User: The target is a bacterial sulfurtransferase: MALEVNGKTVEVTENGYLVNQEDWTEAVGQAVADADKLEMTEKHWDIVNYLRDAHFNEGGAEPNERTIMKEMSKKWGAKASSKDMYNMFPGMPSKQGRKIAGLSQSTRKGGY

The starting nanobody, numbered sequentially along its chain, is: DVQLVESGGGLVQAGGSLRLSCAASGFSFRFYLMYWGRQAPGKGREWVSGIRSYFGKTAYASSVKGRFTISRDNAKNTLYLQMNNLKPEDTALYYCARSGHFGSRPDYWGQGTQVTVSS

Here is the predicted structure of the unmutated complex.
Amino acid sequence: MALEVNGKTVEVTENGYLVNQEDWTEAVGQAVADADKLEMTEKHWDIVNYLRDAHFNEGGAEPNERTIMKEMSKKWGAKASSKDMYNMFPGMPSKQGRKIAGLSQSTRKGGY
Amino acid sequence: DVQLVESGGGLVQAGGSLRLSCAASGFSFRFYLMYWGRQAPGKGREWVSGIRSYFGKTAYASSVKGRFTISRDNAKNTLYLQMNNLKPEDTALYYCARSGHFGSRPDYWGQGTQVTVSS
Repeated sequence: MALEVNGKTVEVTENGYLVNQEDWTEAVGQAVADADKLEMTEKHWDIVNYLRDAHFNEGGAEPNERTIMKEMSKKWGAKASSKDMYNMFPGMPSKQGRKIAGLSQSTRKGGY
Repeated sequence: DVQLVESGGGLVQAGGSLRLSCAASGFSFRFYLMYWGRQAPGKGREWVSGIRSYFGKTAYASSVKGRFTISRDNAKNTLYLQMNNLKPEDTALYYCARSGHFGSRPDYWGQGTQVTVSS
């Protein structure tokens, strides 16, 4: 499957994940979000930036929902509740946010 | 159209200070790990300092730790290097660089700004 981004064809999996992580740009992330019909705000991009930084600079780390909430509460200076996270990412920040961040789908055994 | 333009270099006496700036354009600066490197005459490139995209965590080469401070302003798409207590061995062409995908190796470099420290 493919997305059209700035006149370039970007390959994605059936579930919408980038095939080649090198293809990622903010515009590609926006196209992935658009495909999910998700309106992106600066707070969404904060989560995307966090997920990318953790992946590339912390040995491929995959922050879970609680960790994301804790970090965003620090960044925003206000409590980031589970309700807030679900309202922002109906597919969950740790999964839908990861897809928009251009990171691979988790292959961990036993994960849902 | 990735561009990295360094400024703030010059001639300074040993023990002095300089602040370097790197103006970034043509990419979403806030998502990239950024570096300062330097190249002294007749030598290879030396990594100096790096700063992460989200956390802003920093790392320094041992030769500059405690004297140099890297920082970034994502709103201005600008990277900084504050250099204090400069030594003649800090004389070099200083350049900023953007990280490449999947690794720490930079994929774009600026042309650099010359720093000369006289004794």

Reply: All structures and binding effects here are predictions from computer-modelled interfaces, not measurements.

User: What does H101G do in the nanobody's CDR3?

Reply: Predicted binding is greatly reduced. H101 rests against target E22 in the starting design, and with glycine there is no reliably modelled complex. Glycine removes the side chain and frees the backbone, and either change could unsettle this version of the loop. The starting design remains the current lead.

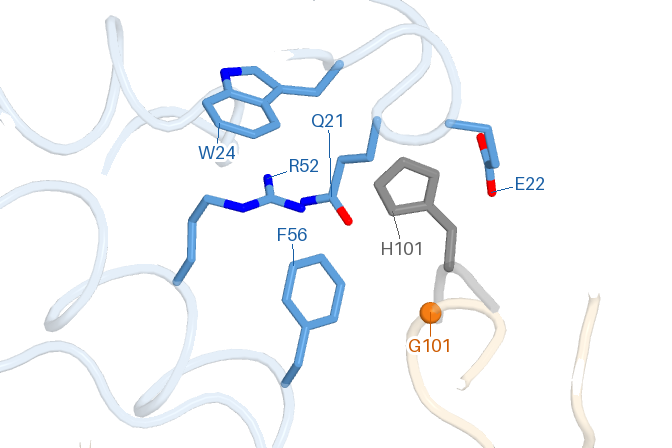
H101G with target Q21, E22, W24, R52 and F56, showing the old side chain in gray, the new residue in orange and the target in blue. Throughout, dashed lines are the polar contacts of just the one model drawn; only those that persist from model to model count as bonds in the text.

User: What about F31Y in CDR1?

Reply: It sharply reduces predicted binding. F31 nestles among target W24, E26, W45, V48 and N49, whereas the mutant cannot be placed with confidence. Tyrosine adds only a hydroxyl, which suggests that this largely hydrophobic patch lacks either room or a hydrogen-bond partner for it.

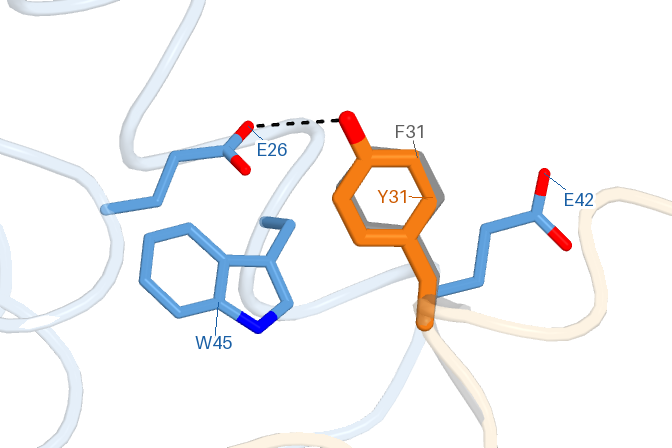
F31Y with target E26, E42 and W45, the previous binder overlaid on the new pose.

User: And R30H in CDR1 together with F102I in CDR3?

Reply: Predicted binding falls steeply. R30 forms salt bridges with target E26 and E42, lies against W45 and makes a backbone hydrogen bond to N49, while binder F102 touches target F56. The mutant's contacts are uncertain. Histidine, shorter and mostly neutral, probably cannot bridge both glutamates, but the effects of the two swaps cannot be separated.

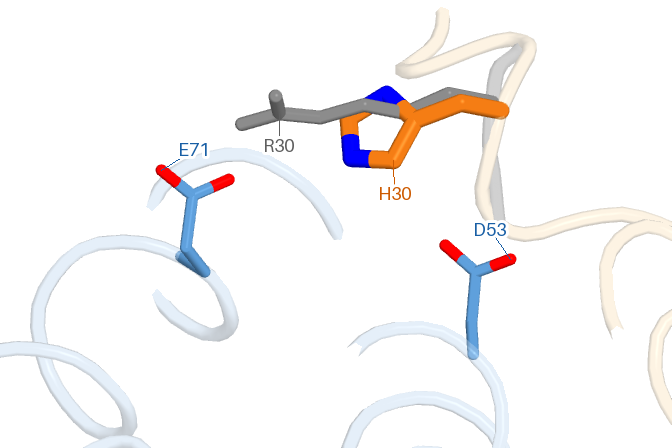
R30H with target D53 and E71, the previous binder overlaid on the new pose.

User: How does S28N in CDR1 fare?

Reply: It brings a large reduction in predicted binding. S28 sits against target E26 and hydrogen-bonds to it, and no dependable arrangement emerges with asparagine. Since asparagine can also donate a hydrogen bond, its size or geometry may be the problem.

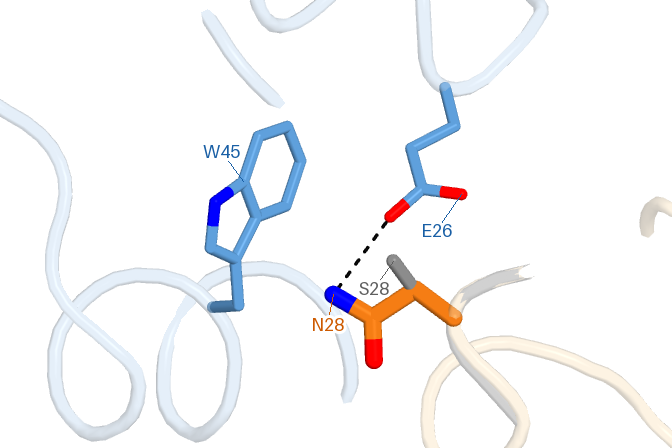
S28N with target E26 and W45, the previous binder overlaid on the new pose.

User: What happens with Y54H in CDR2?

Reply: Predicted binding is strongly reduced. Y54 lies across target N49, Y50, D53, M72 and K75, with a backbone hydrogen bond to D53. Where histidine would sit is unclear, but its smaller, more polar ring plausibly covers that broad surface less well.

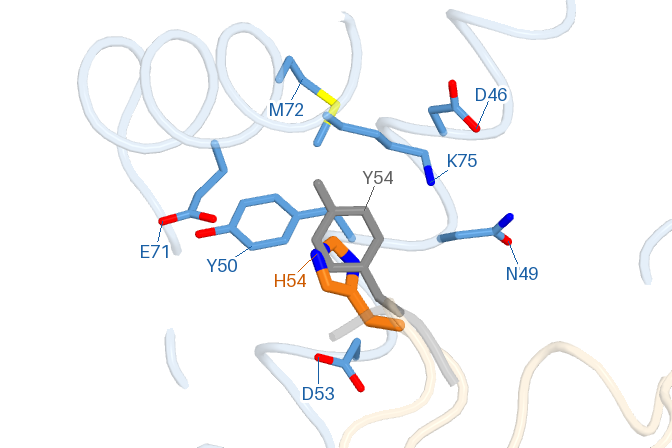
Y54H with target N49, Y50, D53, E71, M72 and K75.

User: Suppose F55S in CDR2 is paired with G100L in CDR3.

Reply: Predicted binding improves, and this mutant becomes the current lead. S55 gives up the phenylalanine's contacts with target Y50 and E71 but keeps the backbone hydrogen bond to D53. L100 grazes target R52, F56 and N57, where glycine has no steady contact.

Nearby, binder Y54 now touches target E71 and hydrogen-bonds to it, while losing its backbone bond to D53. Binder S53 loses its bond to target N49, and binder F102 no longer rests on target F56. A smaller residue at 55 may let Y54 reach E71, though neither swap can be credited alone.

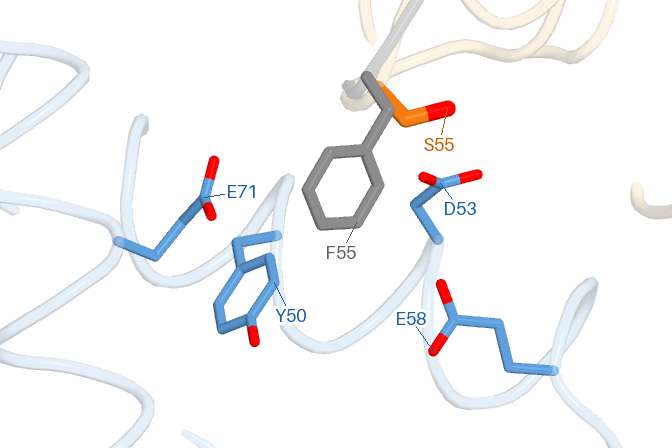
F55S with target Y50, D53, E58 and E71.

User: From that lead, what does R52L in CDR2 do?

Reply: It greatly reduces predicted binding. The binder's R52 lies against target D53, N57 and E58, forming salt bridges with both acids. The leucine mutant has no trustworthy placement, probably because a short hydrocarbon offers this acidic patch neither charge nor hydrogen bonds.

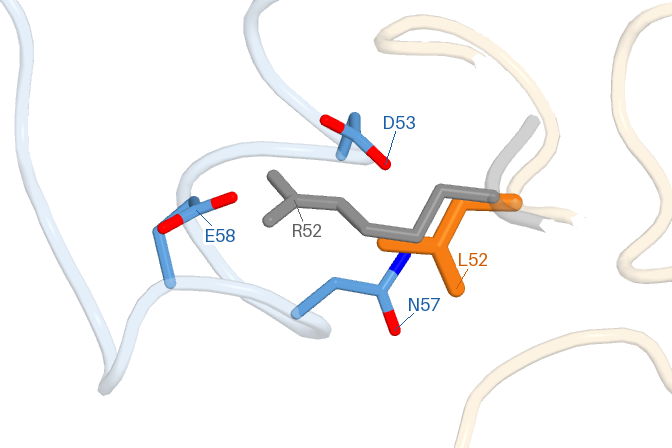
R52L with target D53, N57 and E58.

User: And Y54S?

Reply: Predicted binding drops far below the current lead's. Y54 here contacts target N49, Y50, D53, E71, M72 and K75 and hydrogen-bonds to E71. With serine the complex is unresolved. Serine retains a hydroxyl, but presumably needs the ring to fill the space and carry that group to E71.

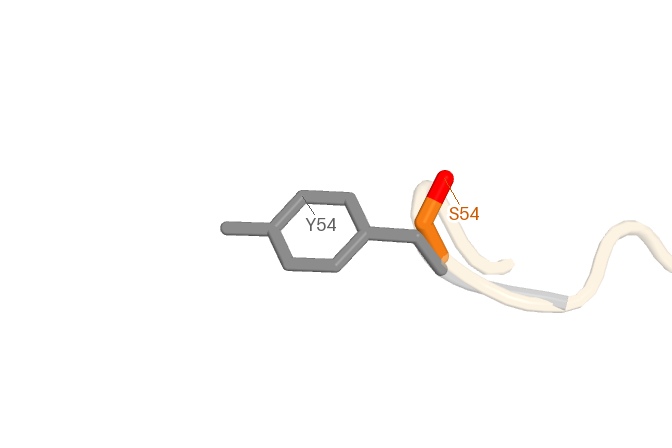
Y54S, with the previous binder overlaid on the new pose.

User: What about L100S with H101G, both in CDR3?

Reply: Together they sharply reduce predicted binding. In the current lead, L100 brushes target R52, F56 and N57, and H101 now leans on target F56. The mutant yields no reliable contacts. Shrinking both side chains may leave too little to cover F56, but the share of each swap is unknown.

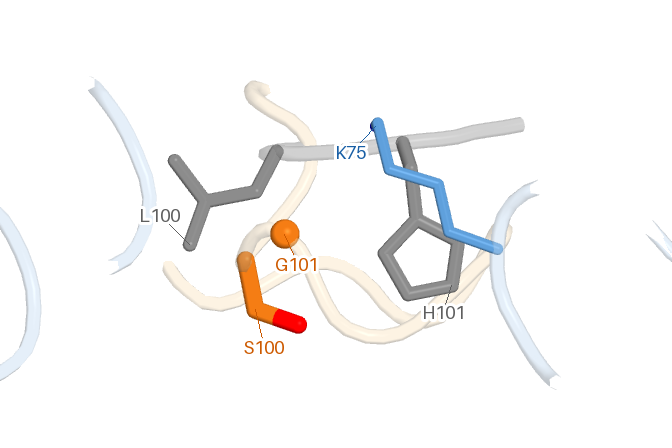
L100S and H101G with target K75, the previous binder overlaid on the new pose.

User: How does F102M in CDR3 compare?

Reply: It improves predicted binding and is carried forward into the current lead. F102 only skims target N57, whereas M102 makes a backbone hydrogen bond to it, and binder L100 settles against target F56. Because the new bond involves the backbone, the flexible methionine may help indirectly, by letting the loop seat more closely.

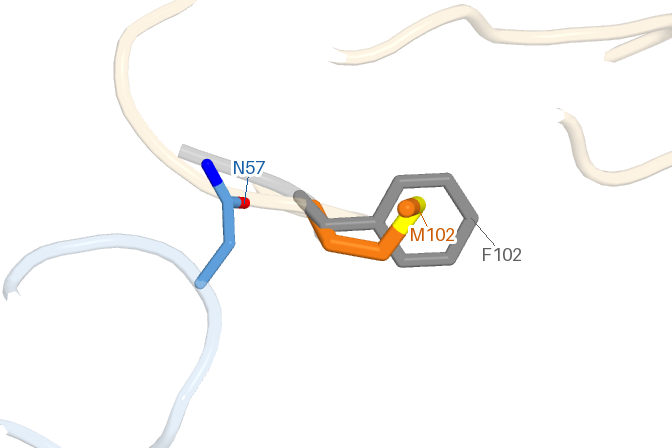
F102M with target N57.

User: What does F31Y do in this background?

Reply: Predicted binding is again greatly reduced. F31 contacts target W24, E26, W45 and N49, and the tyrosine mutant has no convincing fit. The same result in two backgrounds suggests that the hydroxyl is a local problem.

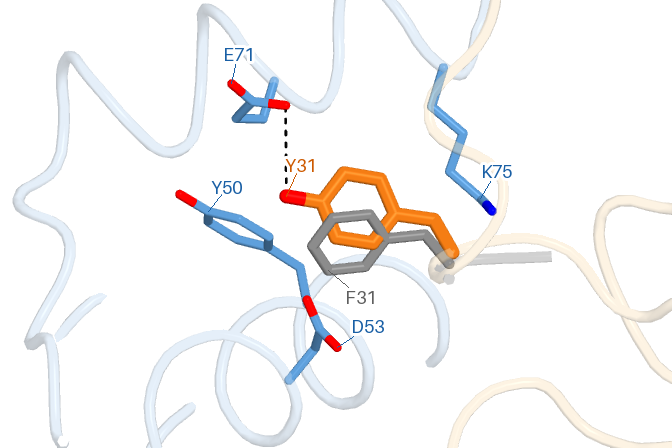
F31Y with target Y50, D53, E71 and K75, the previous binder overlaid on the new pose.

User: And Y54P?

Reply: This swap cuts predicted binding severely. Y54 spans target N49, Y50, D53, E71 and M72 and hydrogen-bonds to E71, while the proline mutant cannot be positioned reliably. Proline lacks both the aromatic ring and the hydroxyl, and its constrained backbone may also distort CDR2.

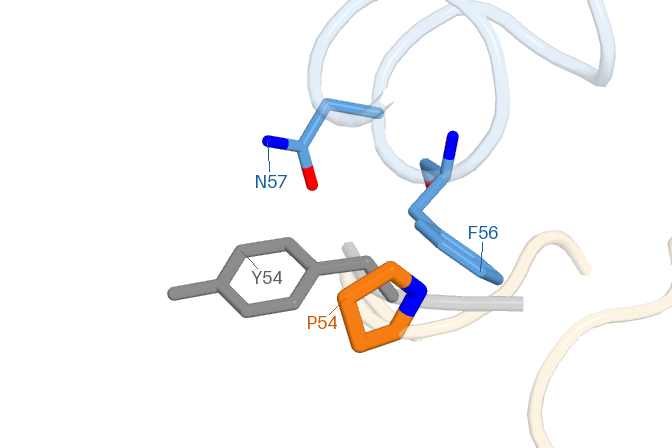
Y54P with target F56 and N57, the previous binder overlaid on the new pose.

User: What if Y54T is combined with M102Y?

Reply: The pair strongly reduces predicted binding. It replaces both the tyrosine bonded to target E71 and the methionine with a backbone bond to target N57, and what forms in their place is uncertain. Losing Y54 could be enough, judging by the single swaps there, but M102Y may contribute.

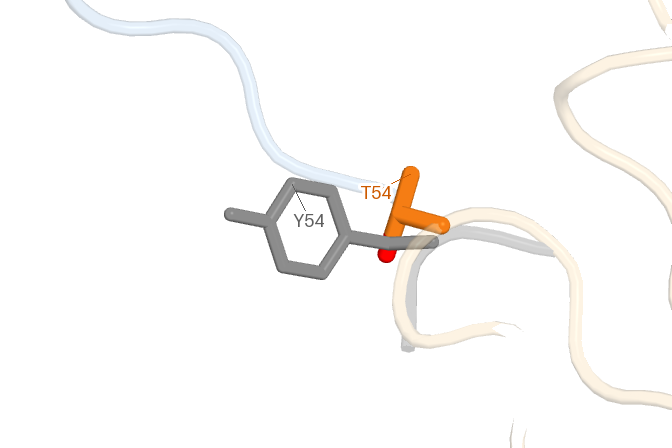
Y54T, with the previous binder overlaid on the new pose.

User: What does H101G alone do to the current lead?

Reply: Predicted binding is improved, making this mutant the current lead. H101 rests on target F56, while G101 only lightly touches F56 and N57, so the contacts do not explain the gain. Perhaps, with binder L100 covering F56 and M102 bonded to N57, the histidine is dispensable and a freer backbone helps. The same swap is very harmful in the starting design, so its effect depends on the rest of the sequence.

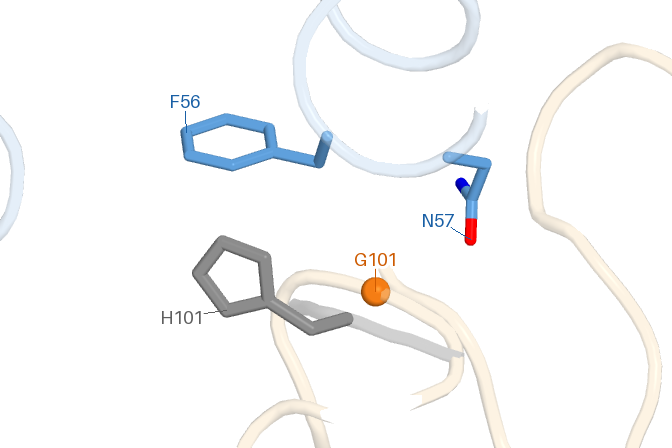
H101G with target F56 and N57.

User: How about F31N with G101S?

Reply: Predicted binding is much reduced. F31 sits against target W24, E26, W45 and N49, G101 skims target F56 and N57, and the mutant has no dependable bound structure. A small amide is probably a poor partner for two tryptophans, although serine could also restrict CDR3.

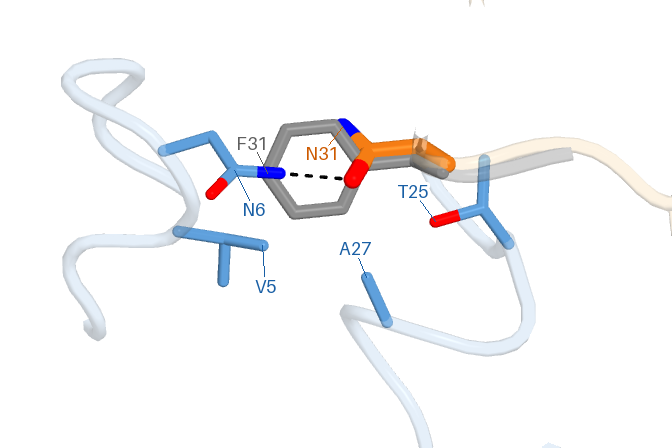
F31N with target V5, N6, T25 and A27, the previous binder overlaid on the new pose.

User: And S28A with R30K in CDR1?

Reply: They produce a large drop in predicted binding. S28 hydrogen-bonds to target E26, and R30 pairs with E26 and E42 while lying on W45. No firm contacts can be assigned to the mutant. Alanine lacks the hydroxyl, and lysine keeps the charge without arginine's broad, flat end. Either loss could be responsible.

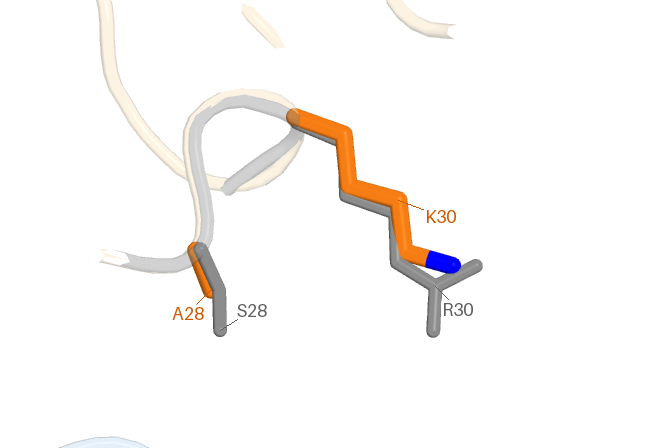
S28A and R30K, with the previous binder overlaid on the new pose.

User: What does L100E do?

Reply: It reduces predicted binding sharply. L100 lies against target F56, and the glutamate mutant finds no credible placement. A carboxylate is probably unwelcome beside an aromatic face, especially on a target surface already rich in acids.

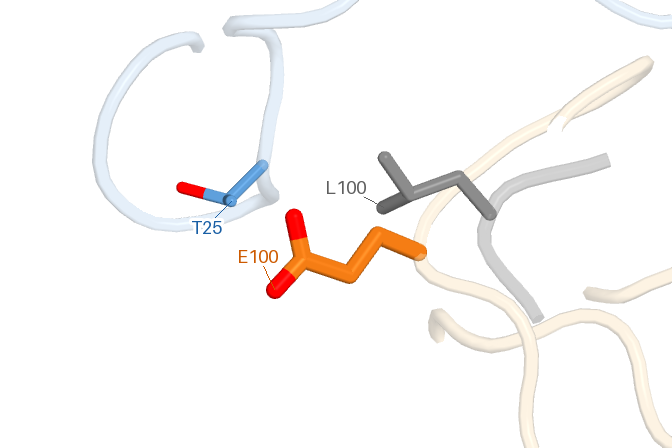
L100E with target T25, the previous binder overlaid on the new pose.

User: And L100K?

Reply: Predicted binding is essentially unchanged, so the current lead keeps leucine. K100 rests on target F56 as L100 does. Lysine's long hydrocarbon stem can apparently stand in for leucine, and the contrast with glutamate suggests that the sign of the charge, or the length of that stem, matters.

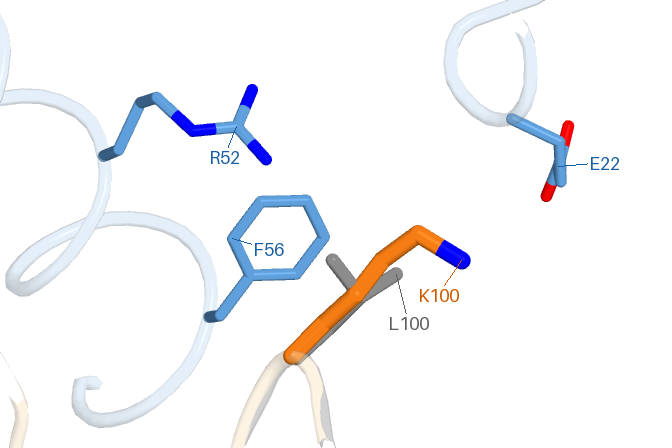
L100K with target E22, R52 and F56.

User: What about S55Y in CDR2?

Reply: Predicted binding is reduced, and serine stays. S55 makes a backbone hydrogen bond to target D53. Y55 instead touches target E71 and hydrogen-bonds to it, while binder Y54 loses its own bond to E71. That bond is also absent with F55, so a ring at 55 seems to compete with its neighbour.

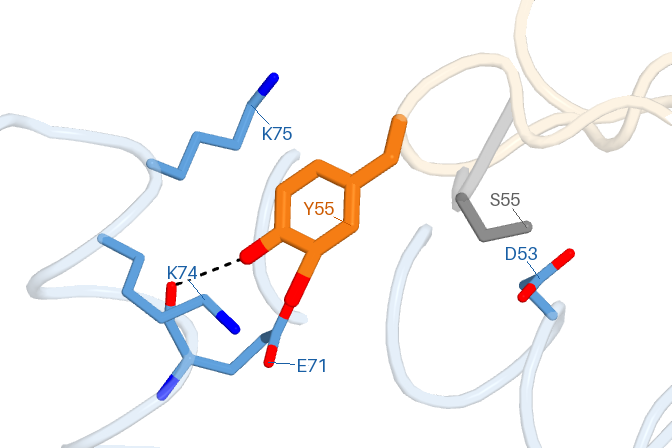
S55Y with target D53, E71, K74 and K75.

User: Which design ranks highest overall?

Reply: It is the one carrying F55S, G100L, H101G and F102M. Its interface is modelled with confidence, and its predicted binding is greatly improved over the start.

Its sequence is: DVQLVESGGGLVQAGGSLRLSCAASGFSFRFYLMYWGRQAPGKGREWVSGIRSYSGKTAYASSVKGRFTISRDNAKNTLYLQMNNLKPEDTALYYCARSLGMGSRPDYWGQGTQVTVSS

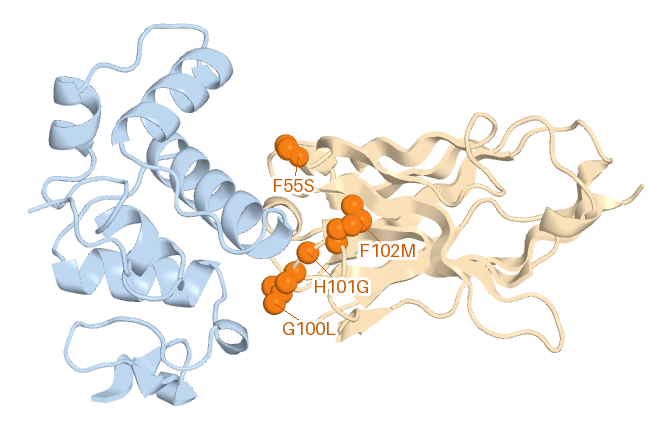
The whole final complex, with the target in pale blue, the binder in pale orange and the side chains that differ from the start as orange spheres.

User: What does this target want from a binder?

Reply: The predictions favor arginines and hydroxyls facing the target's acids, with nonpolar surfaces against its aromatic residues. In CDR1, that means S28 bonded to target E26, R30 bridging E26 and E42, and F31 against W24 and W45. Even modest swaps such as S28N and F31Y are costly, though R30 is only ever changed alongside another residue.

In CDR2, they favor R52 paired with target D53 and E58, and Y54 lying across Y50 and M72 while bonding to E71. Binder S53, never varied, adds hydrogen bonds to target N49 and D53. A small serine at 55 appears to leave Y54 room.

In CDR3, the preference is for leucine or lysine at 100 against target F56, and methionine at 102 with a backbone bond to target N57. Glycine at 101 is favored only in the background that already has S55, L100 and M102.

The predictions argue against a polar group at 31, leucine in place of the charge at 52, a smaller residue at 54, a bulky ring at 55 and an acid at 100.